# Nanobody substitutions against a Barnesiella pentapeptide repeat protein

The target is a pentapeptide repeat-containing protein from Barnesiella.

Target sequence: MKEDLKYKGVDFSDIESDREFYGCTFEECSFARVKLTNVLFSRCEFIRCDFSLCKIYGVSFQDVRFVGCKMLGVDFTGCKGLLSSFDFEKCLLQFSSFIGMKLKSCNFIDCNLEEADFTECNLAEANFDRAVLNRTVFFHTNLEQADFSTAIGYEIDPRHNSLRKA

Starting nanobody, numbered sequentially along the chain: QVQLVESGGGLVQPGGSLRLSCAASGFTVSDAYMNWYRQVPGQGLEWVTSIDDDGDAYYADSVKGRFTVSRDNPKSTVSLQMNSLKPEDTGVYYCMALVLSSSLSRHWGQGTQVTVSS

In silico complex, binder last:
């Protein structure tokens, strides 16, 4: 168990499974292509970290914030979704997957979500302020009251999505 | 052109077994993360299993111990062996590839129906 630590410029390629981090800050760290088997992050902040192609199967993110992270191709559907809560600001999330996740009120502020997959998500009240949504998949997605006012590139079929007050 | 074609679905009794196959073309399966998802009637699309480019396999809790994913590089296929099948395993099973070329790309198959019913 690691508590209230600050990591800067660390490569986590050899992280042990079942490791727990509480209140930690990760700045300019690499998790790219790492296998984070059953790792817990609680009340952690990731600043300018690289998670591209990170394998997060069984990982729990509890009250986590990602700022300026590169997260290409991350499959969030493999994490412990019921226990996970997170927000994104200025992140590169191209080709990430959130299929079937409960992301009510989640922030995707100033994020590149090109080709991200939100099929069957609950994104009610989600914030897409300044998000790039080119070819982002919304299919059977609850987008009620979601904020797209400054987002670009989205195509959302109202026959397949809930868009009330969006 | 990348293509994924699933096969091996069918009707099976509870407790039975099926083996699904995903035939891949247009890329090298060892250069991709290969995935199985399922669409359960009246429920959402859910992740089932993945096999990464190193050949490591990952499973949803609901199928762990009953399902085994494997990869056959010479045949360009990924297989899903499903044992001890339950009615709740009924659904359309989709193969999906995240191809790790110089640009990432995501590709879905058309699905194969699995029905577990007495």
């Amino acid at each position: 168990m690691k508590e209230d630590l600050k990591y800067k410029g660390v490569d986590f390629s050899d992280i042990e499974s079942d490791r727990e981090f509480y209140g930690c800050t990760f700045e300019e760290c690499s998790f790219a292509r790492v296998k984070l088997t059953n790792v817990l992050f609680s009340r952690c902040e990731f600043i300018r970290c690289d998670f591209s192609l990170c394998k997060i199967y069984g990982v729990s993110f509890q009250d986590v914030r990602f700022v300026g992270c590169k997260m290409l191709g991350v499959d969030f559907t493999g994490c412990k979704g019921l226990l996970s809560s997170f927000d994104f600001e200025k992140c590169l999330l191209q080709f990430s997957s959130f299929i079937g996740m409960k992301l009510k009120s989640c922030n995707f502020i100033d994020c590149n979500l090109e080709e991200a997959d939100f099929t069957e998500c609950n994104l009610a009240e989600a914030n897409f302020d300044r998000a790039v949504l080119n070819r982002t998949v919304f299919f059977h997605t609850n987008l009620e009251q979601a904020d797209f006012s400054t987002a670009i590139g989205y195509e959302i079929d109202p026959r397949h999505n809930s868009l009330r007050k969006a | 052109q990348v293509q994924l074609v699933e096969s091996g679905g069918g009707l099976v009794q509870p407790g039975g077994s099926l083996r699904l196959s995903c035939a891949a073309s247009g890329f090298t399966v060892s250069d991709a993360y290969m995935n199985w998802y399922r669409q359960v009637p009246g429920q959402g699309l859910e992740w089932v299993t993945s096999i990464d480019d190193d050949g490591d396999a990952y499973y949803a809790d609901s199928v762990k111990g009953r399902f085994t994913v494997s990869r056959d590089n010479p045949k360009s296929t990924v297989s899903l062996q499903m044992n001890s099948l339950k009615p709740e395993d009924t659904g359309v099973y989709y193969c999906m590839a995240l191809v790790l070329s110089s640009s990432l790309s995501r590709h879905w198959g058309q699905g194969t129906q699995v029905t577990v019913s007495s």

All structures and binding outcomes here are computed predictions, not experimental measurements.

## Step 1: D54W and D56Y

In the binder's CDR2 loop, Asp54 and Asp56 both form salt bridges with target Lys35. Replaced by aromatics, they give a variant that ranks far below the starting design, our first reference. No reliable pose emerges, possibly because neutral rings cannot replace the charge pairing with lysine.

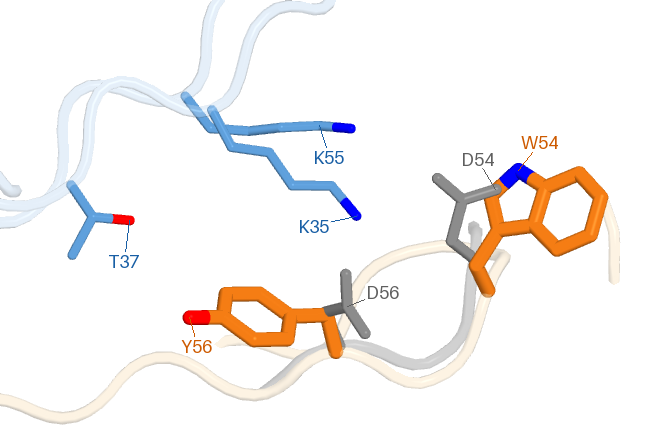
D54W and D56Y overlaid on the reference pose near target Lys35 and Lys55, with old side chains gray, new ones orange and target residues blue. The close-ups each come from a single predicted structure, whose polar contacts are dashed; some don't hold up in repeat predictions, and the text doesn't count them.

## Step 2: D53T and R106L

Binder Asp53 pairs with target Arg33 and Lys55. In CDR3, Arg106 lies against target Phe95 and hydrogen-bonds to the backbone of Phe95, Ser96 and Glu115. The modelled interaction gets much weaker, and its geometry is uncertain. Both substitutions remove a charge, so either could be responsible.

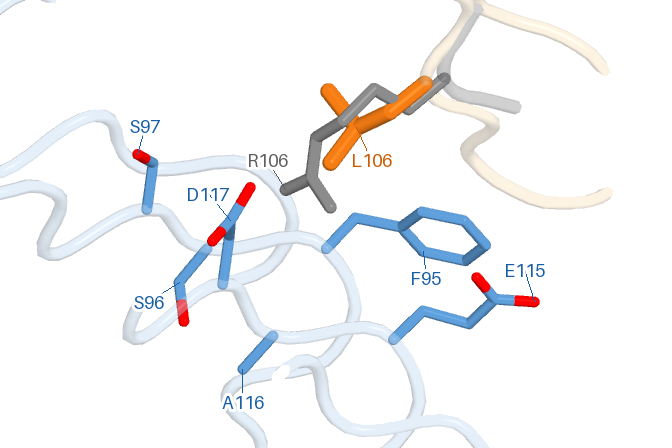
R106L overlaid on the reference pose near target Phe95, Ser96 and Glu115.

## Step 3: L100I

Leu100, in CDR3, rests on target Leu53. With isoleucine here, the design ranks higher and becomes the reference. Ile100 touches the same leucine, while binder Leu104 loses its own contact with it. The contacts do not explain the gain, though branching nearer the backbone may suit the space.

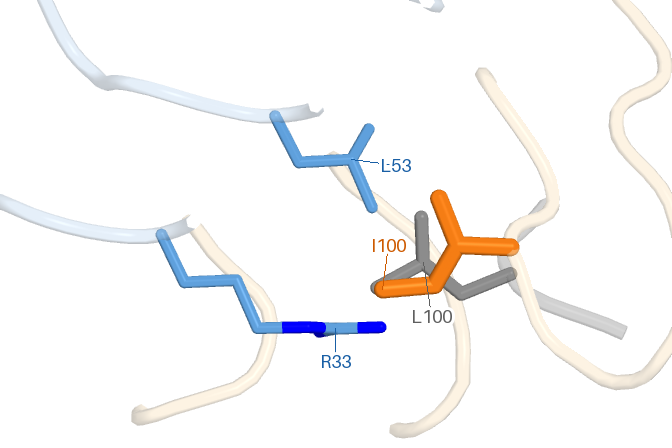
L100I with target Arg33 and Leu53.

## Step 4: Y33R and D52W

Binder Tyr33, in CDR1, touches target Leu53 and Lys55 and hydrogen-bonds to the Leu53 backbone. Asp52, in CDR2, lies against target Lys55 and forms a salt bridge with it. The modelled interaction gets stronger, and both substitutions enter the reference.

Binder Arg33 now hydrogen-bonds to the backbone of target Gly73. Trp52 covers target Leu53, Lys55 and Tyr57, and hydrogen-bonds to that tyrosine as binder Ser50 ceases to. Binder Asp54 switches from target Lys35 to Lys55. The broad indole plausibly takes over the surface Tyr33 covered, but the two contributions cannot be separated.

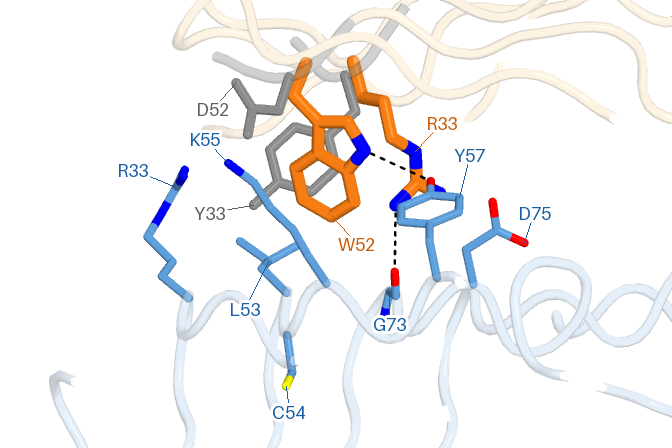
D52W and Y33R with target Leu53, Lys55, Tyr57 and Gly73.

## Step 5: D53Y and L104I

Binder Asp53 now pairs only with target Arg33, while Leu104, in CDR3, sits against target Leu72 and Phe95. This combination ranks much lower.

Tyr53 touches target Arg33 and Leu53 and bonds to the arginine's backbone, but the salt bridge is gone. Ile104 keeps both of leucine's partners. In the framework, Leu45 loses target Thr119 and Glu120, and Trp47 loses Tyr57, suggesting that the whole binder sits differently.

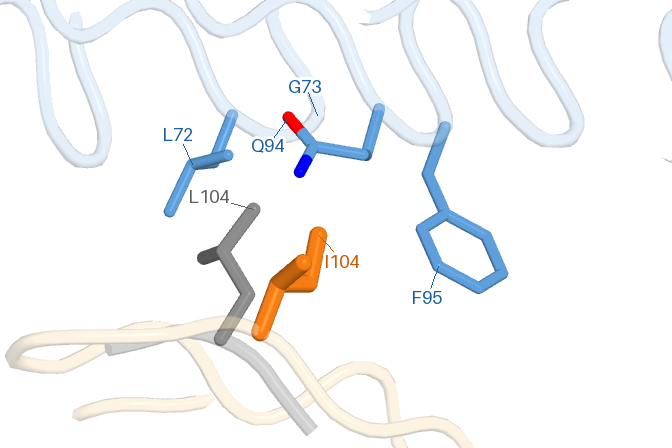
L104I near target Leu72 and Phe95, with the old binder overlaid on the new pose.

## Step 6: Y58I and S105G

Tyr58, in CDR2, spreads across target Lys35, Lys55 and Tyr57, whereas Ser105, in CDR3, only grazes Phe95. The modelled interaction weakens sharply, leaving no dependable pose. Losing the ring is the likelier cause, although glycine could also loosen CDR3.

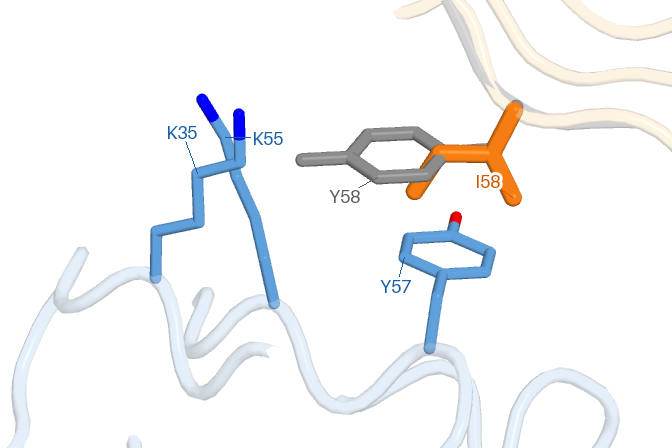
Y58I overlaid on the reference pose near target Lys35, Lys55 and Tyr57.

## Step 7: I100R and L104I

Both positions make hydrophobic contacts, Ile100 with target Leu53 and Leu104 with Leu72 and Phe95. The variant ranks far lower and cannot be placed with confidence. Arginine may be unwelcome beside target Leu53 and the positively charged Arg33, but L104I could contribute too.

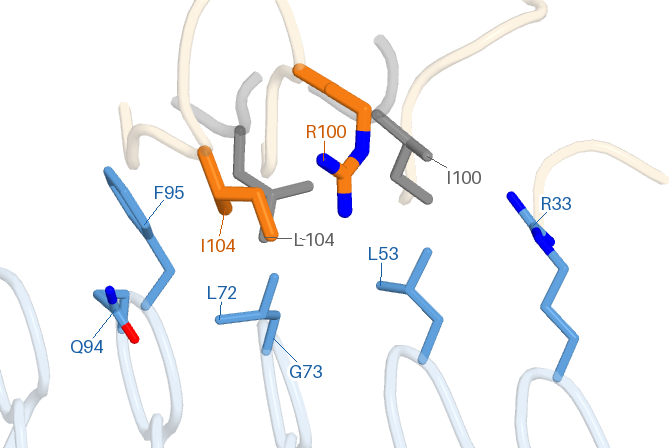
L104I and I100R overlaid on the reference pose near target Arg33, Leu53, Leu72 and Phe95.

## Step 8: L104K and R106L

Binder Leu104 and Arg106 share target Phe95, and the arginine also bonds to nearby target backbone. Changing both makes the modelled interaction much weaker, with no trustworthy pose. Each site plausibly gets unsuitable chemistry: lysine brings charge to a hydrophobic patch, and leucine's side chain cannot donate hydrogen bonds.

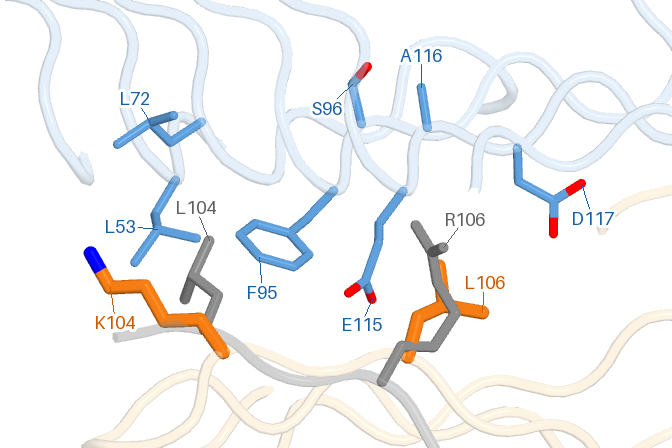
L104K and R106L with target Leu72, Phe95, Ser96 and Glu115.

## Step 9: D54Y

Binder Asp54 forms a salt bridge with target Lys55. Tyrosine here is enough to drop the design far down the ranking and leave its pose unresolved. As step 1 also suggested, this position seems to favor a small acid over a bulky ring.

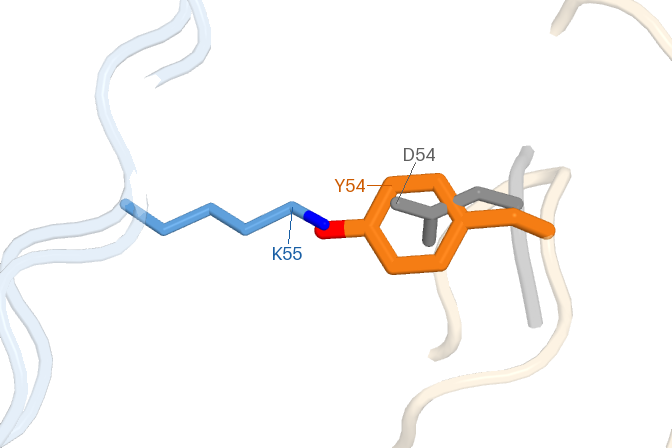
D54Y overlaid on the reference pose beside target Lys55.

## Step 10: Y58S and L104S

Binder Tyr58 covers target Lys35, Lys55 and Tyr57, and Leu104 covers Leu72 and Phe95. With serine at both, the modelled interaction is far weaker and no convincing arrangement appears. Such short, polar side chains probably leave both surfaces exposed.

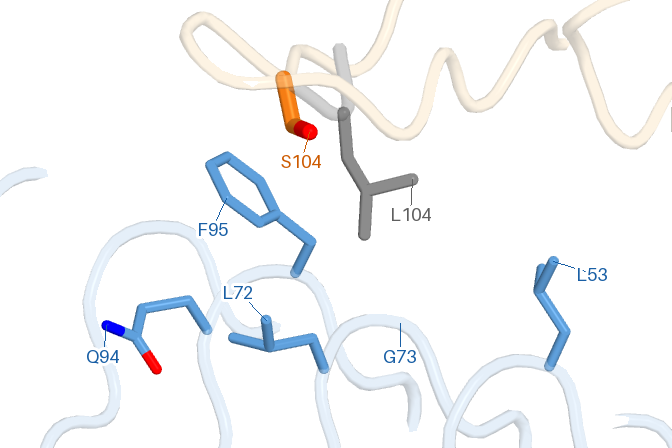
L104S with target Leu72 and Phe95.

## Step 11: D56P

Binder Asp56 bridges target Lys35 and Lys55 in the reference. The proline variant ranks much lower, without a well-defined pose. Proline removes the charge and restricts the backbone, and either effect could disturb how CDR2 meets the lysines.

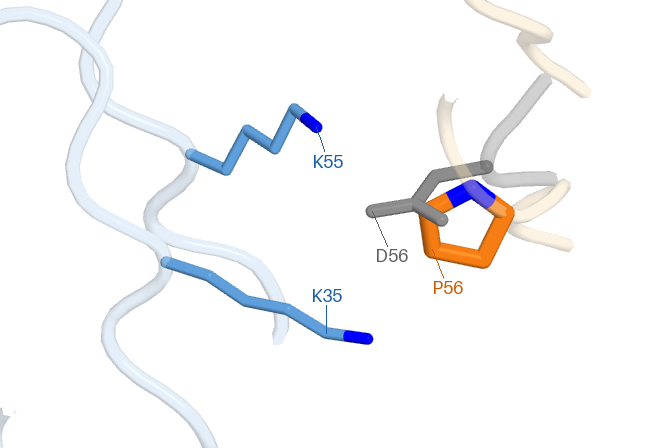
D56P overlaid on the reference pose near target Lys35 and Lys55.

## Step 12: D53Y and Y58Q

Within CDR2, Asp53 pairs with target Arg33, and Tyr58 lies over Lys35, Lys55 and Tyr57. The modelled interaction becomes much weaker, and the placement is unreliable. A salt bridge and a broad ring contact are given up together, so this step cannot apportion the loss.

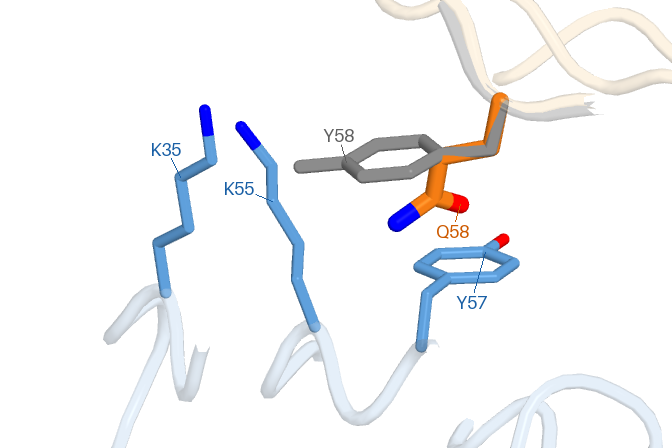
Y58Q overlaid on the reference pose near target Lys35, Lys55 and Tyr57.

## Step 13: W52D and L104I

Binder Trp52 spans target Leu53, Lys55 and Tyr57, while Leu104 meets Leu72 and Phe95. Restoring the original aspartate alongside L104I ranks far lower and yields no credible pose. With Tyr33 already replaced, neither position 33 nor 52 has a ring to cover target Leu53 and Lys55, which may matter, although L104I clouds the comparison.

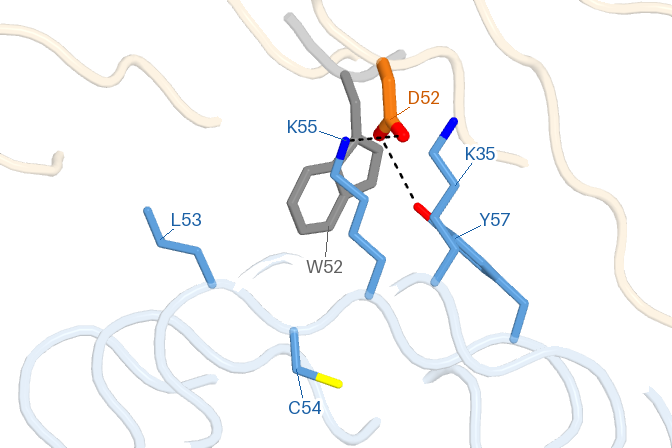
W52D with target Leu53, Lys55 and Tyr57.

## Step 14: Y58Q

This time binder Tyr58, which touches target Lys35, Lys55 and Tyr57, changes alone. The modelled interaction gets much weaker.

Gln58 keeps only Tyr57. Binder Arg33 also loses its bond to target Gly73, and Trp47 its contact with Thr77. A flat ring probably supports the lysines' long carbon chains and steadies the wider interface. This substitution could by itself account for step 12.

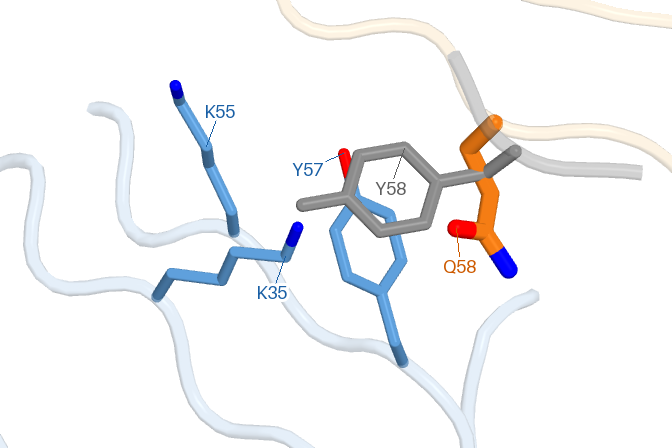
Y58Q with target Lys35, Lys55 and Tyr57.

## Step 15: D53Y

Binder Asp53, the salt-bridge partner of target Arg33, is now replaced on its own. The design ranks lower, though less drastically than in step 5.

Tyr53 hydrogen-bonds to that arginine and touches target Leu53, and binder Leu45 gains a contact with Ile99. These additions apparently do not repay the lost charge pair. The steeper fall in step 5 suggests that L104I carried its own cost there.

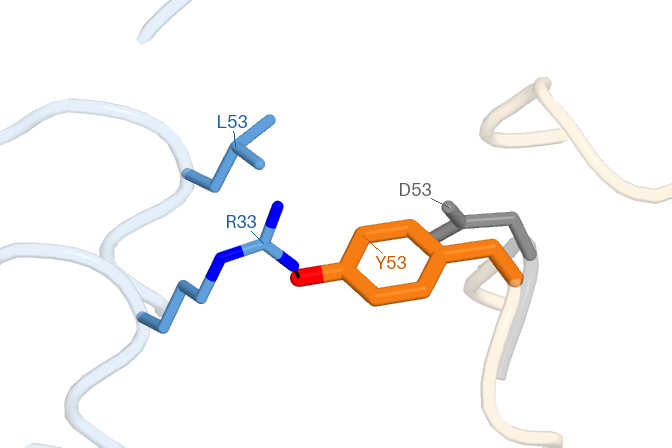
D53Y with target Arg33 and Leu53.

## Step 16: W52Y and L104I

Binder Trp52 touches target Leu53, Lys55 and Tyr57 and hydrogen-bonds to the last, while Leu104 contacts Leu72 and Phe95. Although both substitutions are conservative, the modelled interaction is far weaker.

Tyr52 reaches only Lys55. Ile104 retains its partners and binder Leu98 gains target Gly73, but Arg106 loses its bond to the Phe95 backbone. The smaller ring and altered CDR3 packing may both contribute.

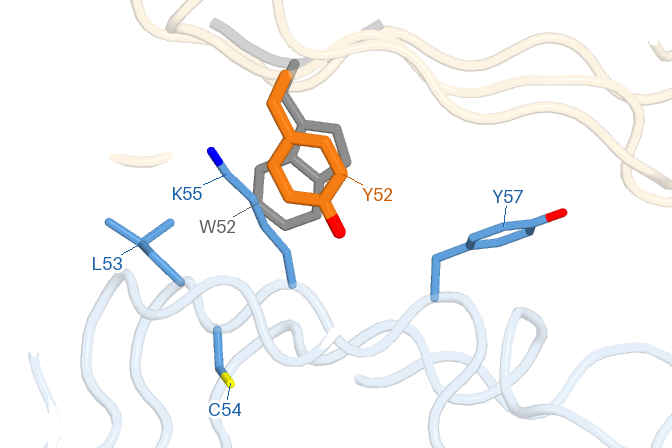
W52Y with target Leu53, Lys55 and Tyr57.

## Step 17: W52L and R106I

Binder Trp52 hydrogen-bonds to target Tyr57, and Arg106 to the backbone of Phe95, Ser96 and Glu115; both also pack against the target. With aliphatic replacements, the design ranks far lower and has no settled pose. Neither new side chain can hydrogen-bond, and both have less reach, which may explain the decline.

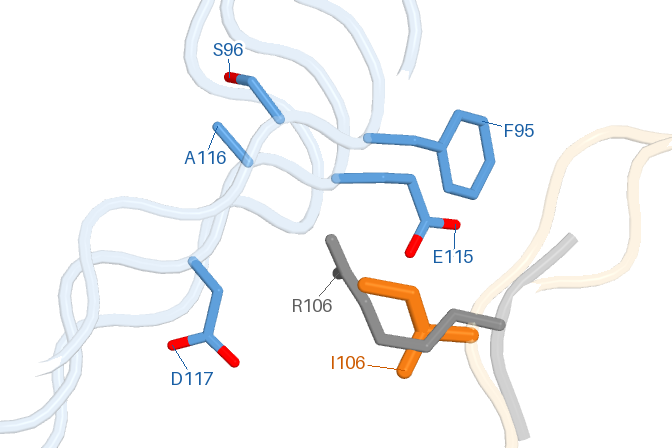
R106I overlaid on the reference pose near target Phe95, Ser96 and Glu115.

## Step 18: Y58F and S101G

Binder Tyr58 lies across target Lys35, Lys55 and Tyr57, while Ser101, in CDR3, has no consistent partner. The modelled interaction gets stronger, and this variant becomes the reference.

Phe58 keeps all three contacts, suggesting that the ring matters more than the hydroxyl. Gly101 makes no lasting contact but might let the loop relax. Binder Leu45 regains target Ile99, and Asp56 loses Lys35. Neither substitution can be credited separately.

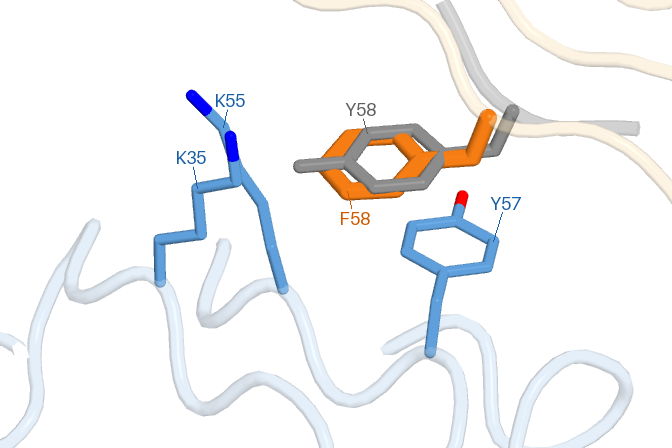
Y58F with target Lys35, Lys55 and Tyr57.

## The final design

The best design carries Y33R, D52W, Y58F, L100I and S101G. It ranks far above the start, and its interface is predicted with confidence.

Final sequence: QVQLVESGGGLVQPGGSLRLSCAASGFTVSDARMNWYRQVPGQGLEWVTSIWDDGDAFYADSVKGRFTVSRDNPKSTVSLQMNSLKPEDTGVYYCMALVIGSSLSRHWGQGTQVTVSS

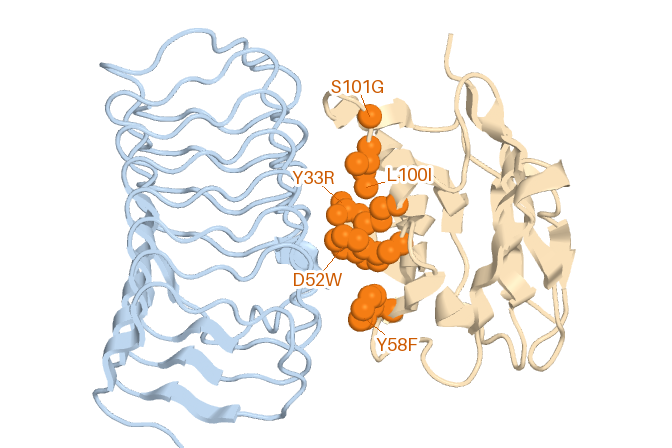
The final complex, with the target pale blue, the binder pale orange and side chains that differ from the start as orange spheres.

## What this target wants from a binder

Around target Lys35, Leu53, Lys55 and Tyr57, the predictions favor aromatics flanked by acids. At binder position 52 they favor tryptophan, introduced together with an Arg33 that reaches the target's Gly73 backbone. Position 58 suits phenylalanine or tyrosine. Aspartates at 53, 54 and 56 complement target Arg33 and Lys55.

In CDR3, the predictions favor Ile100 against target Leu53, Leu104 against Leu72 and Phe95, and Arg106 bonding to the backbone of Phe95, Ser96 and Glu115. Evidence for 104 and 106 is less direct, since neither was changed alone. Framework Tyr37, Leu45 and Trp108 meet target Ile99, and Trp47 meets Tyr57 and Thr77, but these positions were never varied.

The predictions argue against neutralizing the three aspartates, removing the ring at 58 or shrinking Trp52. More tentatively, they disfavor charged or polar side chains at 100 and 104, aliphatic ones at 106, and even isoleucine at 104.